# Mutating an antibody Fv against the cold shock-like protein CspLA

The target was CspLA, a bacterial cold shock-like protein from a family known for binding single-stranded nucleic acids.

Target sequence: MNKGTVKWFNADKGFGFITGEDGNDVFAHFSAIQGEGFKSLDEGQAVTFDVEEGQRGLQASNIVKD

The site lay mostly on the target's strands, where Trp8, Phe15, Phe17, Phe27 and His29 formed an exposed aromatic surface. Around them were polar and charged residues, including Lys7, Asn10 and Asp25 in the strands and Lys13 and Arg56 in loops.

Starting Fv: VH: QVQLQQSGPRLVRPSQTLSLTCAISGDSVTSQYYWWSWIRQSPSRGLEWLGRTLLAFLQFNDYAVSVKSRITVNPDTSRNQFTLQLNSVTPEDTALYYCARDNSGRGPRRSYLDYWGQGTLVTVSS VL: QSALTQPASVSGSPGQSITISCTGTSSDGDRYVGFSWYQQHPDKAPKVLLYEDSKRPSGVSSRFSGSKSGNTASLTISGLQAEDQADYHCSSVINDDIRVFGGGTKLTVL

Here is the predicted structure of the unmutated complex.
Amino acid sequence: MNKGTVKWFNADKGFGFITGEDGNDVFAHFSAIQGEGFKSLDEGQAVTFDVEEGQRGLQASNIVKD
Amino acid sequence: QVQLQQSGPRLVRPSQTLSLTCAISGDSVTSQYYWWSWIRQSPSRGLEWLGRTLLAFLQFNDYAVSVKSRITVNPDTSRNQFTLQLNSVTPEDTALYYCARDNSGRGPRRSYLDYWGQGTLVTVSS
Amino acid sequence: QSALTQPASVSGSPGQSITISCTGTSSDGDRYVGFSWYQQHPDKAPKVLLYEDSKRPSGVSSRFSGSKSGNTASLTISGLQAEDQADYHCSSVINDDIRVFGGGTKLTVL
Repeated sequence: MNKGTVKWFNADKGFGFITGEDGNDVFAHFSAIQGEGFKSLDEGQAVTFDVEEGQRGLQASNIVKD
Repeated sequence: QVQLQQSGPRLVRPSQTLSLTCAISGDSVTSQYYWWSWIRQSPSRGLEWLGRTLLAFLQFNDYAVSVKSRITVNPDTSRNQFTLQLNSVTPEDTALYYCARDNSGRGPRRSYLDYWGQGTLVTVSS
Repeated sequence: QSALTQPASVSGSPGQSITISCTGTSSDGDRYVGFSWYQQHPDKAPKVLLYEDSKRPSGVSSRFSGSKSGNTASLTISGLQAEDQADYHCSSVINDDIRVFGGGTKLTVL
């Protein structure tokens, strides 16, 4: 489990980036956000997440808003 | 060192499709940290951003309103390049066309065009 | 009808400082996120000078500086040199999606 902060998120496109505590920017798609309701993130939101190695770079999974 | 090398025809007849290619060296079109953009320049319009593509989890595209109905920008992963197709051209599409890399990995506030192709002057004429 | 307004031309003498303005037409000050500036010499592609309003990429002289106040971004060139004679374009992103350019400013060094 990794901790991070949402760098930015485009709600219309459903993606953005999370900066982990290690300083790496990780791709975040809305489908990886856990929980009920509208699947979006806000800039500066604290989150916990897993990191997966995708073909195009690091991507987040199991994203939970703090 | 990232370099962008453009290719494509320099003369296109009205109503035809303008097609340009931008080959990438020193980086990958599949990088989720960069958008790949097309820009054109003419005396009457100055610099005009046309559109861009990002190949990440999915392919995302953004297009300028002025050309949205006629434009397609696609990555080509097998050749490490991206393309512009602009349909139904008129003499008003005559311009110097550039491709560029958009550095947007830290969000739209950091977005800027850091590497540009050499430019391709395309004339639309009978 | 650019969304960003620049003066058409500016001039200065060697050694002086000049400032080029770039003003958005939005009534909402938050519509323009991150201004960037490009220098373009004749027959050459544009080259980025500044991004995120005031940050310089590696290799860009500290003679180029930038600022933003409200909807107006400014590029300042100090210690003006003959090679600074070029066109200067501002650019910004609207709504995370759409890039726009100013009309450009021709700088003449006299």

Numbering runs sequentially along each chain, with no antibody scheme applied. Binder residues are labelled heavy-chain or light-chain. All structures and outcomes here were computational predictions, and none came from an assay. Each trial started from the best design so far.

## Trial 1

Heavy-chain serine 104, in CDR-H3, was mutated to methionine. The serine had only grazed target Trp8. The predicted interaction with the target benefited, and the mutation was carried forward.

The methionine lay against target Trp8 and Phe17. Its long, flexible, nonpolar side chain probably covered aromatic surface that serine could not reach. That apparently outweighed losing the contact of heavy-chain Trp35 with target Phe15 and the hydrogen bond from light-chain Asp97 to target Asn10.

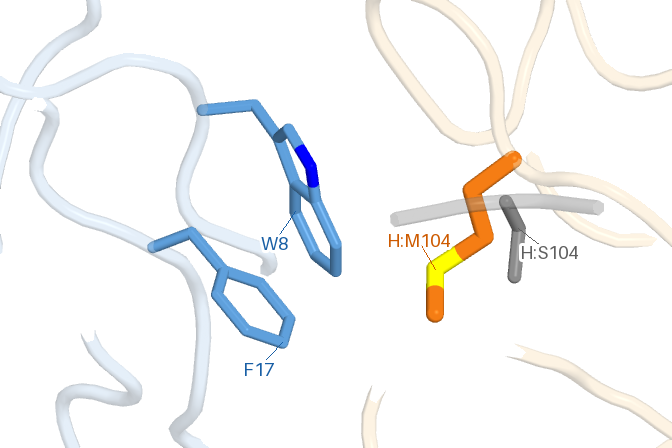
Heavy-chain serine 104 to methionine beside target Trp8 and Phe17, with the old side chain gray, the new one orange and target residues blue. In every panel, a dashed line is a polar contact in that particular model; the text follows the consensus of the predictions, so the two can differ.

## Trial 2

Heavy-chain glutamine 32 to glutamate was paired with light-chain glycine 29 to serine. The glutamine, in CDR-H1, had touched target Phe17, Phe27, Arg56 and Gly57 and hydrogen-bonded to the Leu58 backbone, while the glycine had no consistent contact. Taken together, the mutations appeared to strongly disfavor predicted binding and were dropped.

The variant could not be placed reliably on the target. Burying a negative charge beside aromatic rings may have been costly, but neither mutation was tested alone.

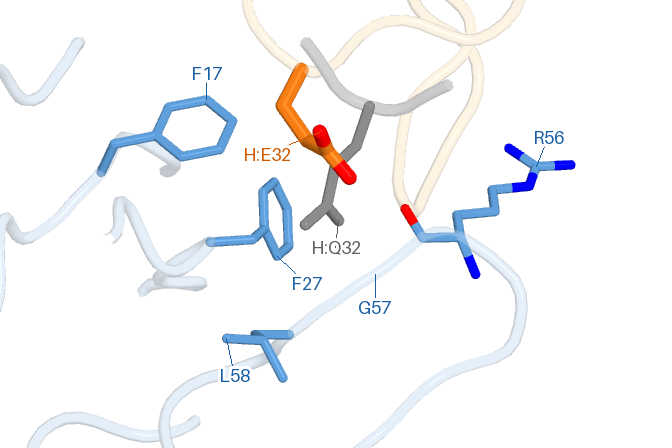
Heavy-chain glutamine 32 to glutamate, with target Phe17, Phe27, Arg56, Gly57 and Leu58.

## Trial 3

This trial evaluated heavy-chain glycine 105 to arginine, at a CDR-H3 position whose backbone had hydrogen-bonded to target Lys7. The result was a looser predicted binder than the best design so far, and it was set aside.

The backbone now bonded to target Trp8, against which heavy-chain Met104 stopped packing. Heavy-chain Arg110 gained a salt bridge to target Glu43, but heavy-chain Arg106 came close to target Lys7, a like charge. Another arginine may have rearranged this already positive loop.

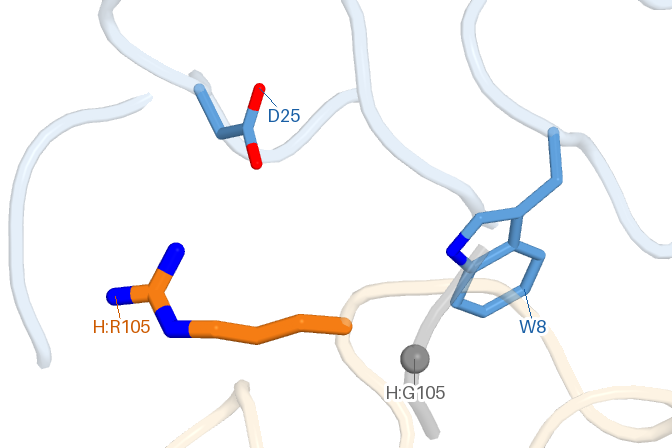
Heavy-chain glycine 105 to arginine near target Trp8 and Asp25, with the old binder laid onto the new pose.

## Trial 4

Heavy-chain proline 108, which had rested against target Trp8 from CDR-H3, was mutated to phenylalanine. The modelled interaction suffered, and the mutation was not kept.

The phenylalanine still met target Trp8 and also reached Lys13, so the contacts did not explain the loss. A large, rigid ring may have fitted poorly there.

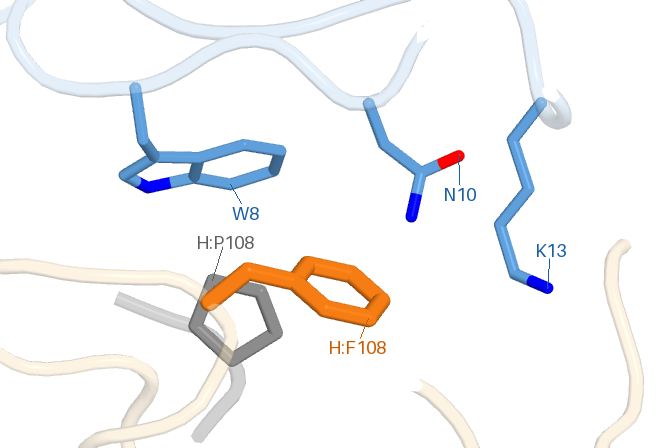
Heavy-chain proline 108 to phenylalanine, with target Trp8, Asn10 and Lys13.

## Trial 5

Heavy-chain arginine 106 to glycine came with heavy-chain proline 108 to leucine. The arginine had only brushed target Lys7 and Trp8, and the proline had sat on Trp8. As a pair, the mutations appeared to favor computed binding, and both were carried forward.

The glycine stayed marginal, while the leucine spread across target Trp8, Asn10 and Lys13. Leucine may have fitted this surface better, and removing a positive charge near target Lys7 may have helped too. The two contributions could not be separated.

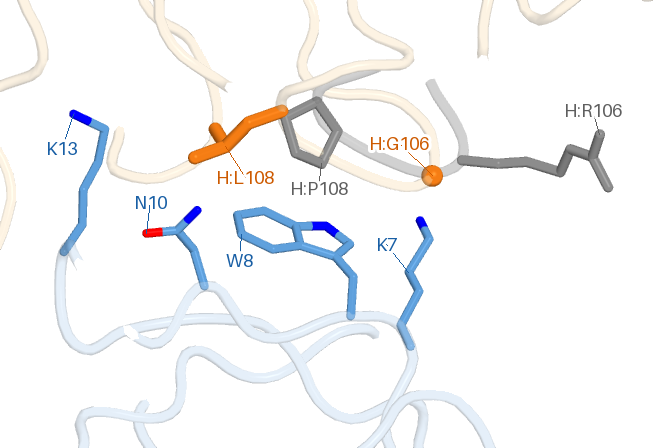
Heavy-chain proline 108 to leucine and arginine 106 to glycine, with target Lys7, Trp8, Asn10 and Lys13.

## Trial 6

Under evaluation was heavy-chain glutamine 32 to leucine. The glutamine had contacted target Phe27, Arg56 and Gly57 and hydrogen-bonded to the Leu58 backbone. The variant was predicted to bind more tightly and became the best design so far.

The leucine packed against target Phe27, Arg56 and Gln59, with a backbone-to-backbone hydrogen bond to Arg56. Heavy-chain Tyr33 took over the bond to target Leu58 and reached Gly57, and heavy-chain Thr30 settled against target Arg56. Leucine's shape probably improved packing while its neighbor met the polar requirement.

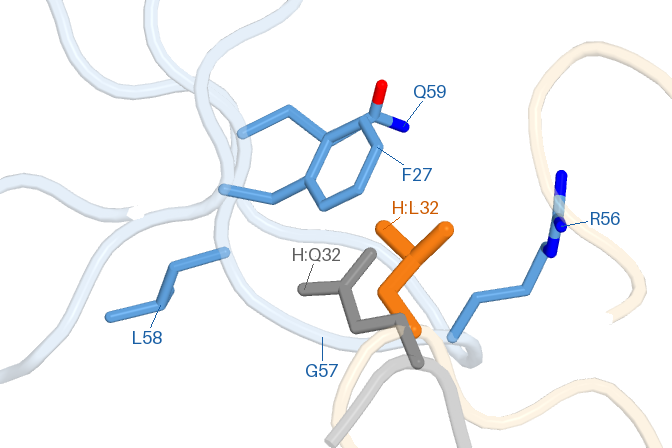
Heavy-chain glutamine 32 to leucine, with target Phe27 and Arg56 through Gln59.

## Trial 7

Heavy-chain phenylalanine 57 to serine was combined with light-chain aspartate 96 to asparagine. The CDR-H2 phenylalanine had lain against target Phe15, Phe27 and His29, and the CDR-L3 aspartate had hydrogen-bonded to target Asn10. The predicted interaction suffered, so neither was kept.

The serine made only a hydrogen bond to target His29, and the asparagine had no lasting contact. Lost aromatic packing was the likelier cause, although this trial did not isolate it.

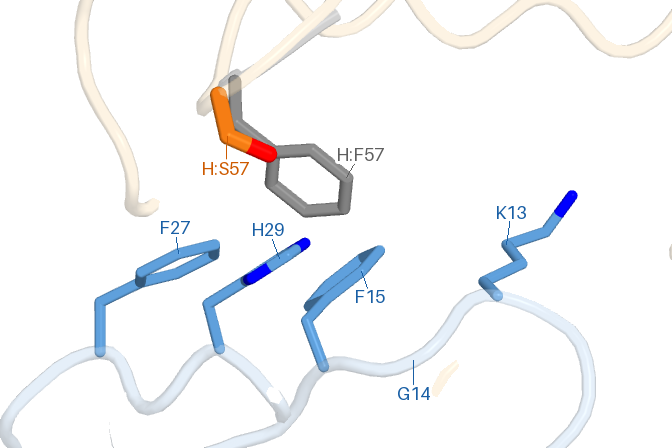
Heavy-chain phenylalanine 57 to serine, with target Phe15, Phe27 and His29.

## Trial 8

Heavy-chain glycine 105 to arginine was tried again, now with glycine at the next position. The old residue's backbone had hydrogen-bonded to target Lys7 and Trp8. On its own, the mutation appeared binding-neutral in the model and was not adopted.

The arginine kept those bonds and added a salt bridge to target Asp25, while heavy-chain Ala56 lost contact with target Phe27. The absence of heavy-chain Arg106 may explain why it was better tolerated than in trial 3, though other positions had changed too.

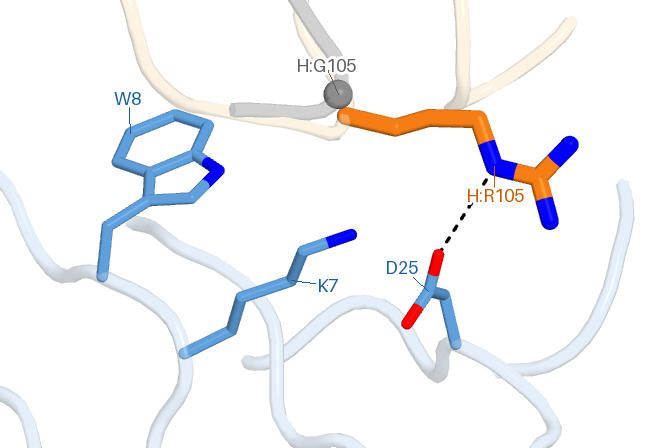
Heavy-chain glycine 105 to arginine, with target Lys7, Trp8 and Asp25.

## Trial 9

Here the mutation was heavy-chain tyrosine 33 to histidine, in CDR-H1. The tyrosine had touched target Phe17 and Gly57 and hydrogen-bonded to the backbones of Asp25 and Leu58. The variant was a looser computed binder than the best design so far and was discarded.

The histidine kept the contact with target Phe17 and the Leu58 bond, but lost Gly57 and touched Asp25 without bonding to it. Heavy-chain Met104 also lost its backbone bond to target Trp8. Histidine was probably too short to span the same backbone groups.

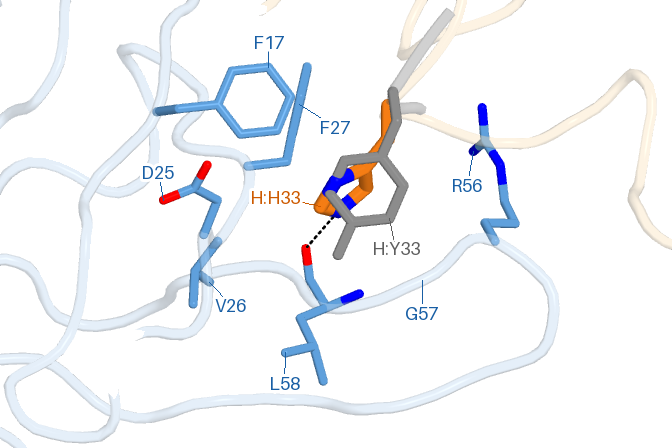
Heavy-chain tyrosine 33 to histidine, with target Phe17, Asp25, Gly57 and Leu58.

## Trial 10

Heavy-chain threonine 30 to aspartate accompanied heavy-chain phenylalanine 60 to tyrosine. The threonine had met target Arg56 through packing and a backbone hydrogen bond, and the phenylalanine had touched target Lys13 and Phe15. The predicted interaction was essentially unaffected, and neither mutation was retained.

Those contacts survived, joined by a salt bridge from the aspartate to target Arg56 and a hydrogen bond from the tyrosine to the target's Lys13 backbone. However, heavy-chain Phe57 came away from target Phe15 and Phe27, which may have cancelled any polar gain.

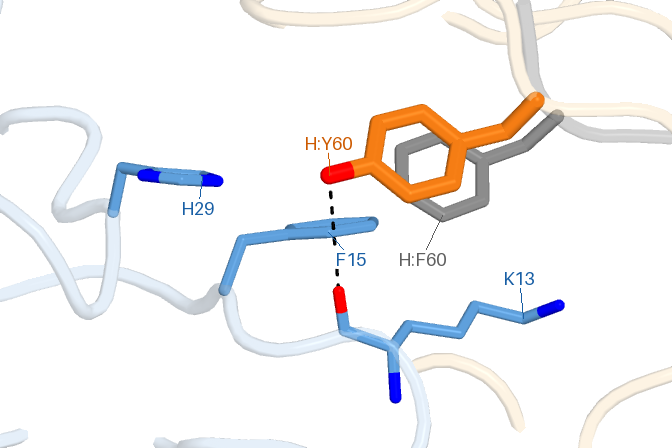
Heavy-chain phenylalanine 60 to tyrosine, with target Lys13, Phe15 and His29.

## Trial 11

Heavy-chain tyrosine 33 to histidine returned alongside heavy-chain glycine 107 to glutamate. The tyrosine had bridged target Asp25 and Leu58 while touching Phe17 and Gly57, and the CDR-H3 glycine had skimmed target Trp8. Together they appeared to disfavor predicted binding heavily, and both were dropped.

The histidine again lacked the bond to target Asp25. The glutamate pressed against target Trp8, while heavy-chain Met104 lost its bond to that residue and its contact with target Phe15. The loss exceeded that in trial 9, suggesting that the glutamate added harm.

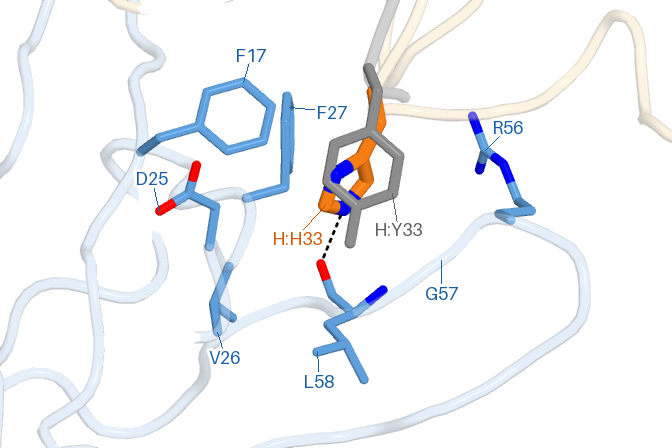
Heavy-chain tyrosine 33 to histidine, with target Phe17, Asp25, Gly57 and Leu58.

## Trial 12

This trial evaluated heavy-chain methionine 104 to threonine with heavy-chain glycine 105 to proline. The methionine had covered target Trp8, Phe15 and Phe17. Both backbones had hydrogen-bonded to Trp8, and the glycine's also to target Lys7. The result was a looser modelled binder, so the best design so far stood.

The threonine kept its backbone bond but none of the aromatic packing. The proline, which has no backbone NH to donate, bonded only to target Lys7. Either loss could have been responsible.

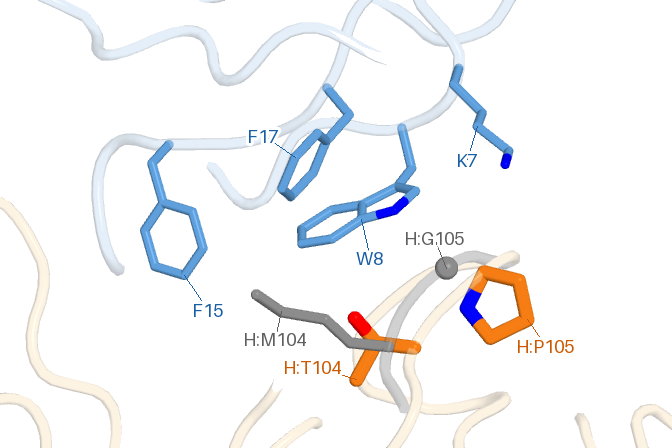
Heavy-chain methionine 104 to threonine and glycine 105 to proline, with target Lys7, Trp8, Phe15 and Phe17.

## Trial 13

Light-chain aspartate 53, a CDR-L2 residue without persistent target contact, was mutated to asparagine. The computed interaction was about the same, and the aspartate stayed.

The asparagine did not engage the target either, so the charge there probably mattered little.

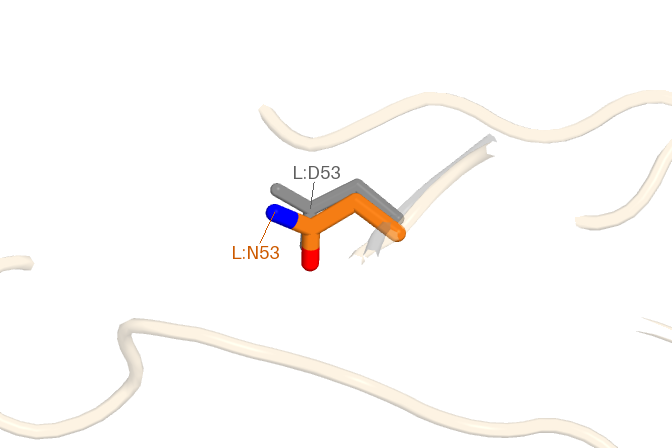
Light-chain aspartate 53 to asparagine, with no target residue near enough to draw.

## Trial 14

Light-chain aspartate 96, which had hydrogen-bonded to target Asn10, was mutated to leucine. Taken alone, this appeared neutral for predicted binding and was not carried forward.

The leucine found no regular partner, and heavy-chain Met104 and Gly105 lost their backbone bonds to target Trp8. Light-chain Asp97 gained a salt bridge to target Lys13, perhaps compensating. The replaced aspartate thus seemed dispensable, which pointed further toward the phenylalanine loss in trial 7.

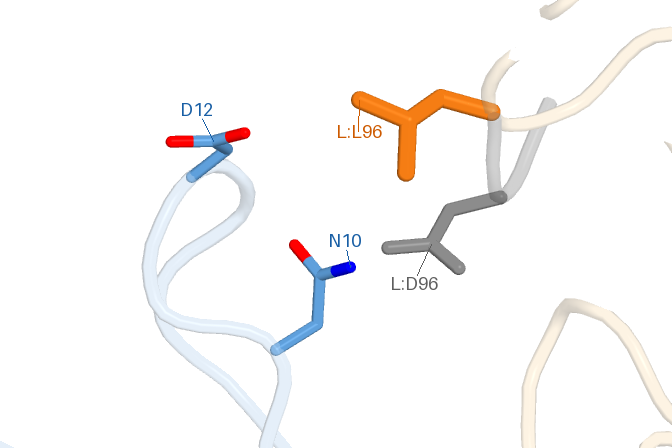
Light-chain aspartate 96 to leucine, with target Asn10 and Asp12.

## Trial 15

Next came heavy-chain serine 31 to aspartate, at a CDR-H1 position in glancing contact with target Arg56. The variant was expected to bind more loosely than the best design so far and was rejected.

Despite its opposite charge, the aspartate formed no salt bridge and hardly met target Arg56. Heavy-chain Ala56 lost contact with target Phe27, but that had also happened in the neutral trial 8, so the contacts offered no clear explanation.

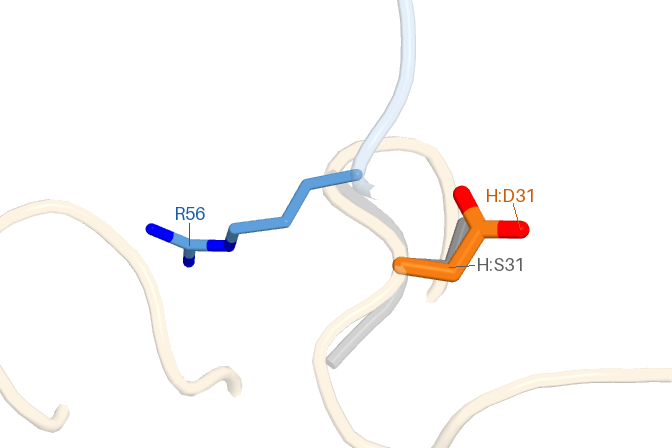
Heavy-chain serine 31 to aspartate, with target Arg56.

## Trial 16

Heavy-chain glycine 107, only lightly in contact with target Trp8, was mutated to valine. The predicted interaction suffered badly, and the glycine stayed.

The valine packed against target Trp8, but heavy-chain Met104 left target Phe15 and Phe17, and heavy-chain Gly105 lost its bond to target Lys7. New salt bridges from heavy-chain Arg109 and Arg110 to target Glu43 did not compensate. As with glutamate in trial 11, a side chain here probably pushed the loop out of position.

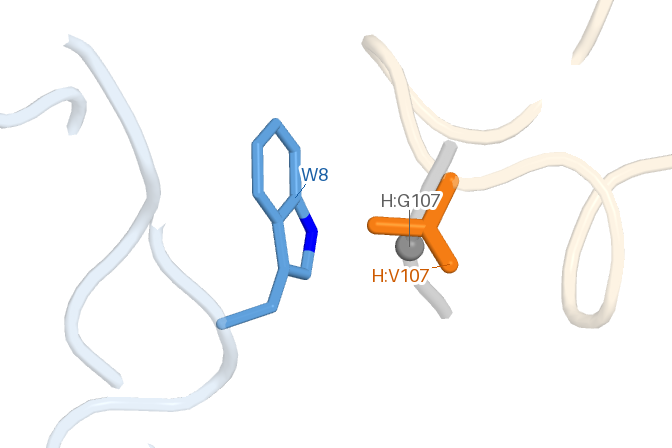
Heavy-chain glycine 107 to valine, with target Trp8.

## Trial 17

Heavy-chain tyrosine 33 to aspartate replaced the residue that had touched target Phe17 and Gly57 and bonded to the Asp25 and Leu58 backbones. By itself, the mutation appeared to disfavor modelled binding severely, and it was discarded.

No dependable bound arrangement emerged. Aspartate presumably lacked tyrosine's reach and packing surface, and it would have put a negative charge near target Asp25.

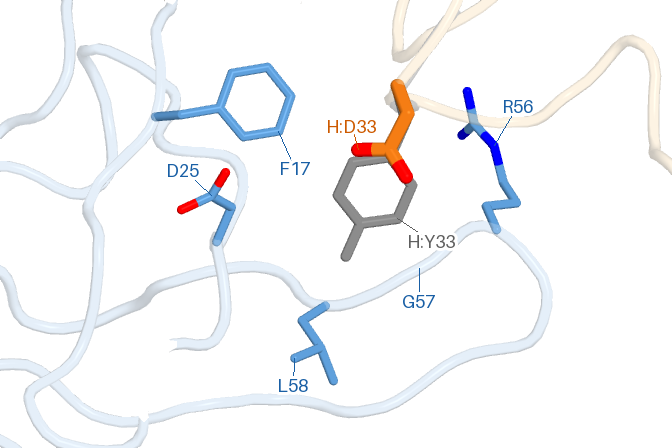
Heavy-chain tyrosine 33 to aspartate near target Phe17, Asp25 and Leu58, with the variant laid onto the earlier design's pose.

## Trial 18

The mutation evaluated was heavy-chain leucine 32 to isoleucine. The leucine had contacted target Phe27, Arg56 and Gln59, with a backbone bond to Arg56. The variant was a looser predicted binder than the best design so far and was not kept.

The isoleucine held on to target Phe27 and Arg56 but traded Gln59 for Gly57. Heavy-chain Trp35 gained contact with target Phe15 as heavy-chain Phe57 lost it, and the CDR-H3 backbone bonds to target Trp8 disappeared. Branching closer to the backbone may have shifted how the Fv sat.

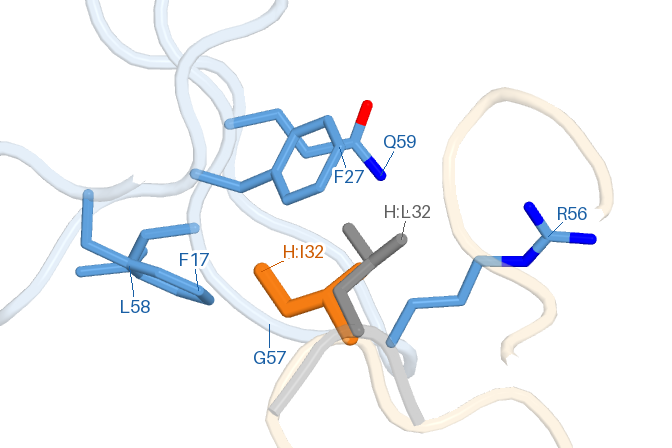
Heavy-chain leucine 32 to isoleucine, with target Phe27, Arg56, Gly57 and Gln59.

## The overall best design and what the predictions favored

The overall best came from trial 6 and was predicted to bind far better than the start, with a confidently modelled interface. It carried four heavy-chain mutations: glutamine 32 to leucine, serine 104 to methionine, arginine 106 to glycine and proline 108 to leucine.

Final Fv: VH: QVQLQQSGPRLVRPSQTLSLTCAISGDSVTSLYYWWSWIRQSPSRGLEWLGRTLLAFLQFNDYAVSVKSRITVNPDTSRNQFTLQLNSVTPEDTALYYCARDNMGGGLRRSYLDYWGQGTLVTVSS VL: QSALTQPASVSGSPGQSITISCTGTSSDGDRYVGFSWYQQHPDKAPKVLLYEDSKRPSGVSSRFSGSKSGNTASLTISGLQAEDQADYHCSSVINDDIRVFGGGTKLTVL

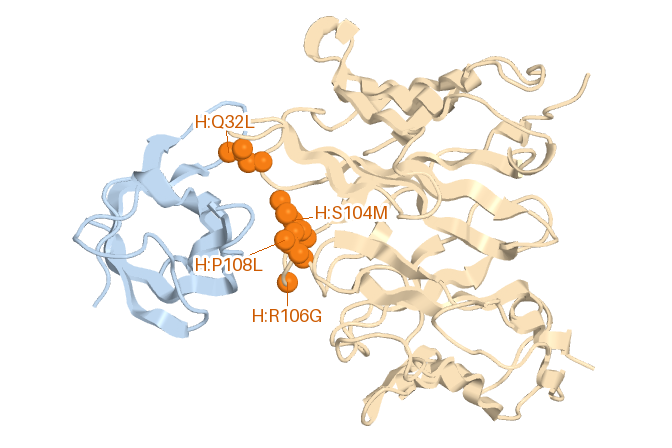
The final complex, with the target pale blue, the binder pale orange and the side chains that differ from the start as orange spheres.

The predictions favored covering the target's aromatic face with well-fitted nonpolar side chains. In the heavy chain, that meant a long, flexible methionine at 104 over target Trp8, Phe15 and Phe17, and leucine rather than isoleucine or glutamine at 32 against target Phe27 and Arg56. Heavy-chain position 33 did best with tyrosine, which combined ring packing with hydrogen bonds to the target backbone. Heavy-chain Phe57 and the Gly106 and Leu108 pair also looked favorable, although that evidence came from combined mutations. Heavy-chain position 107 favored glycine, and glycine at 105 sufficed for backbone bonding to target Lys7 and Trp8.

The predictions argued against shortening the main packing residues, putting phenylalanine at heavy-chain 108, adding a side chain at heavy-chain 107 or crowding CDR-H3 with arginines. Every variant with an acidic residue at heavy-chain 31, 32 or 33 fared worse. Light-chain mutations tested alone changed little, and no variant that gained a salt bridge improved predicted binding, so fit over the aromatic surface appeared to matter more than charge pairing around its edge.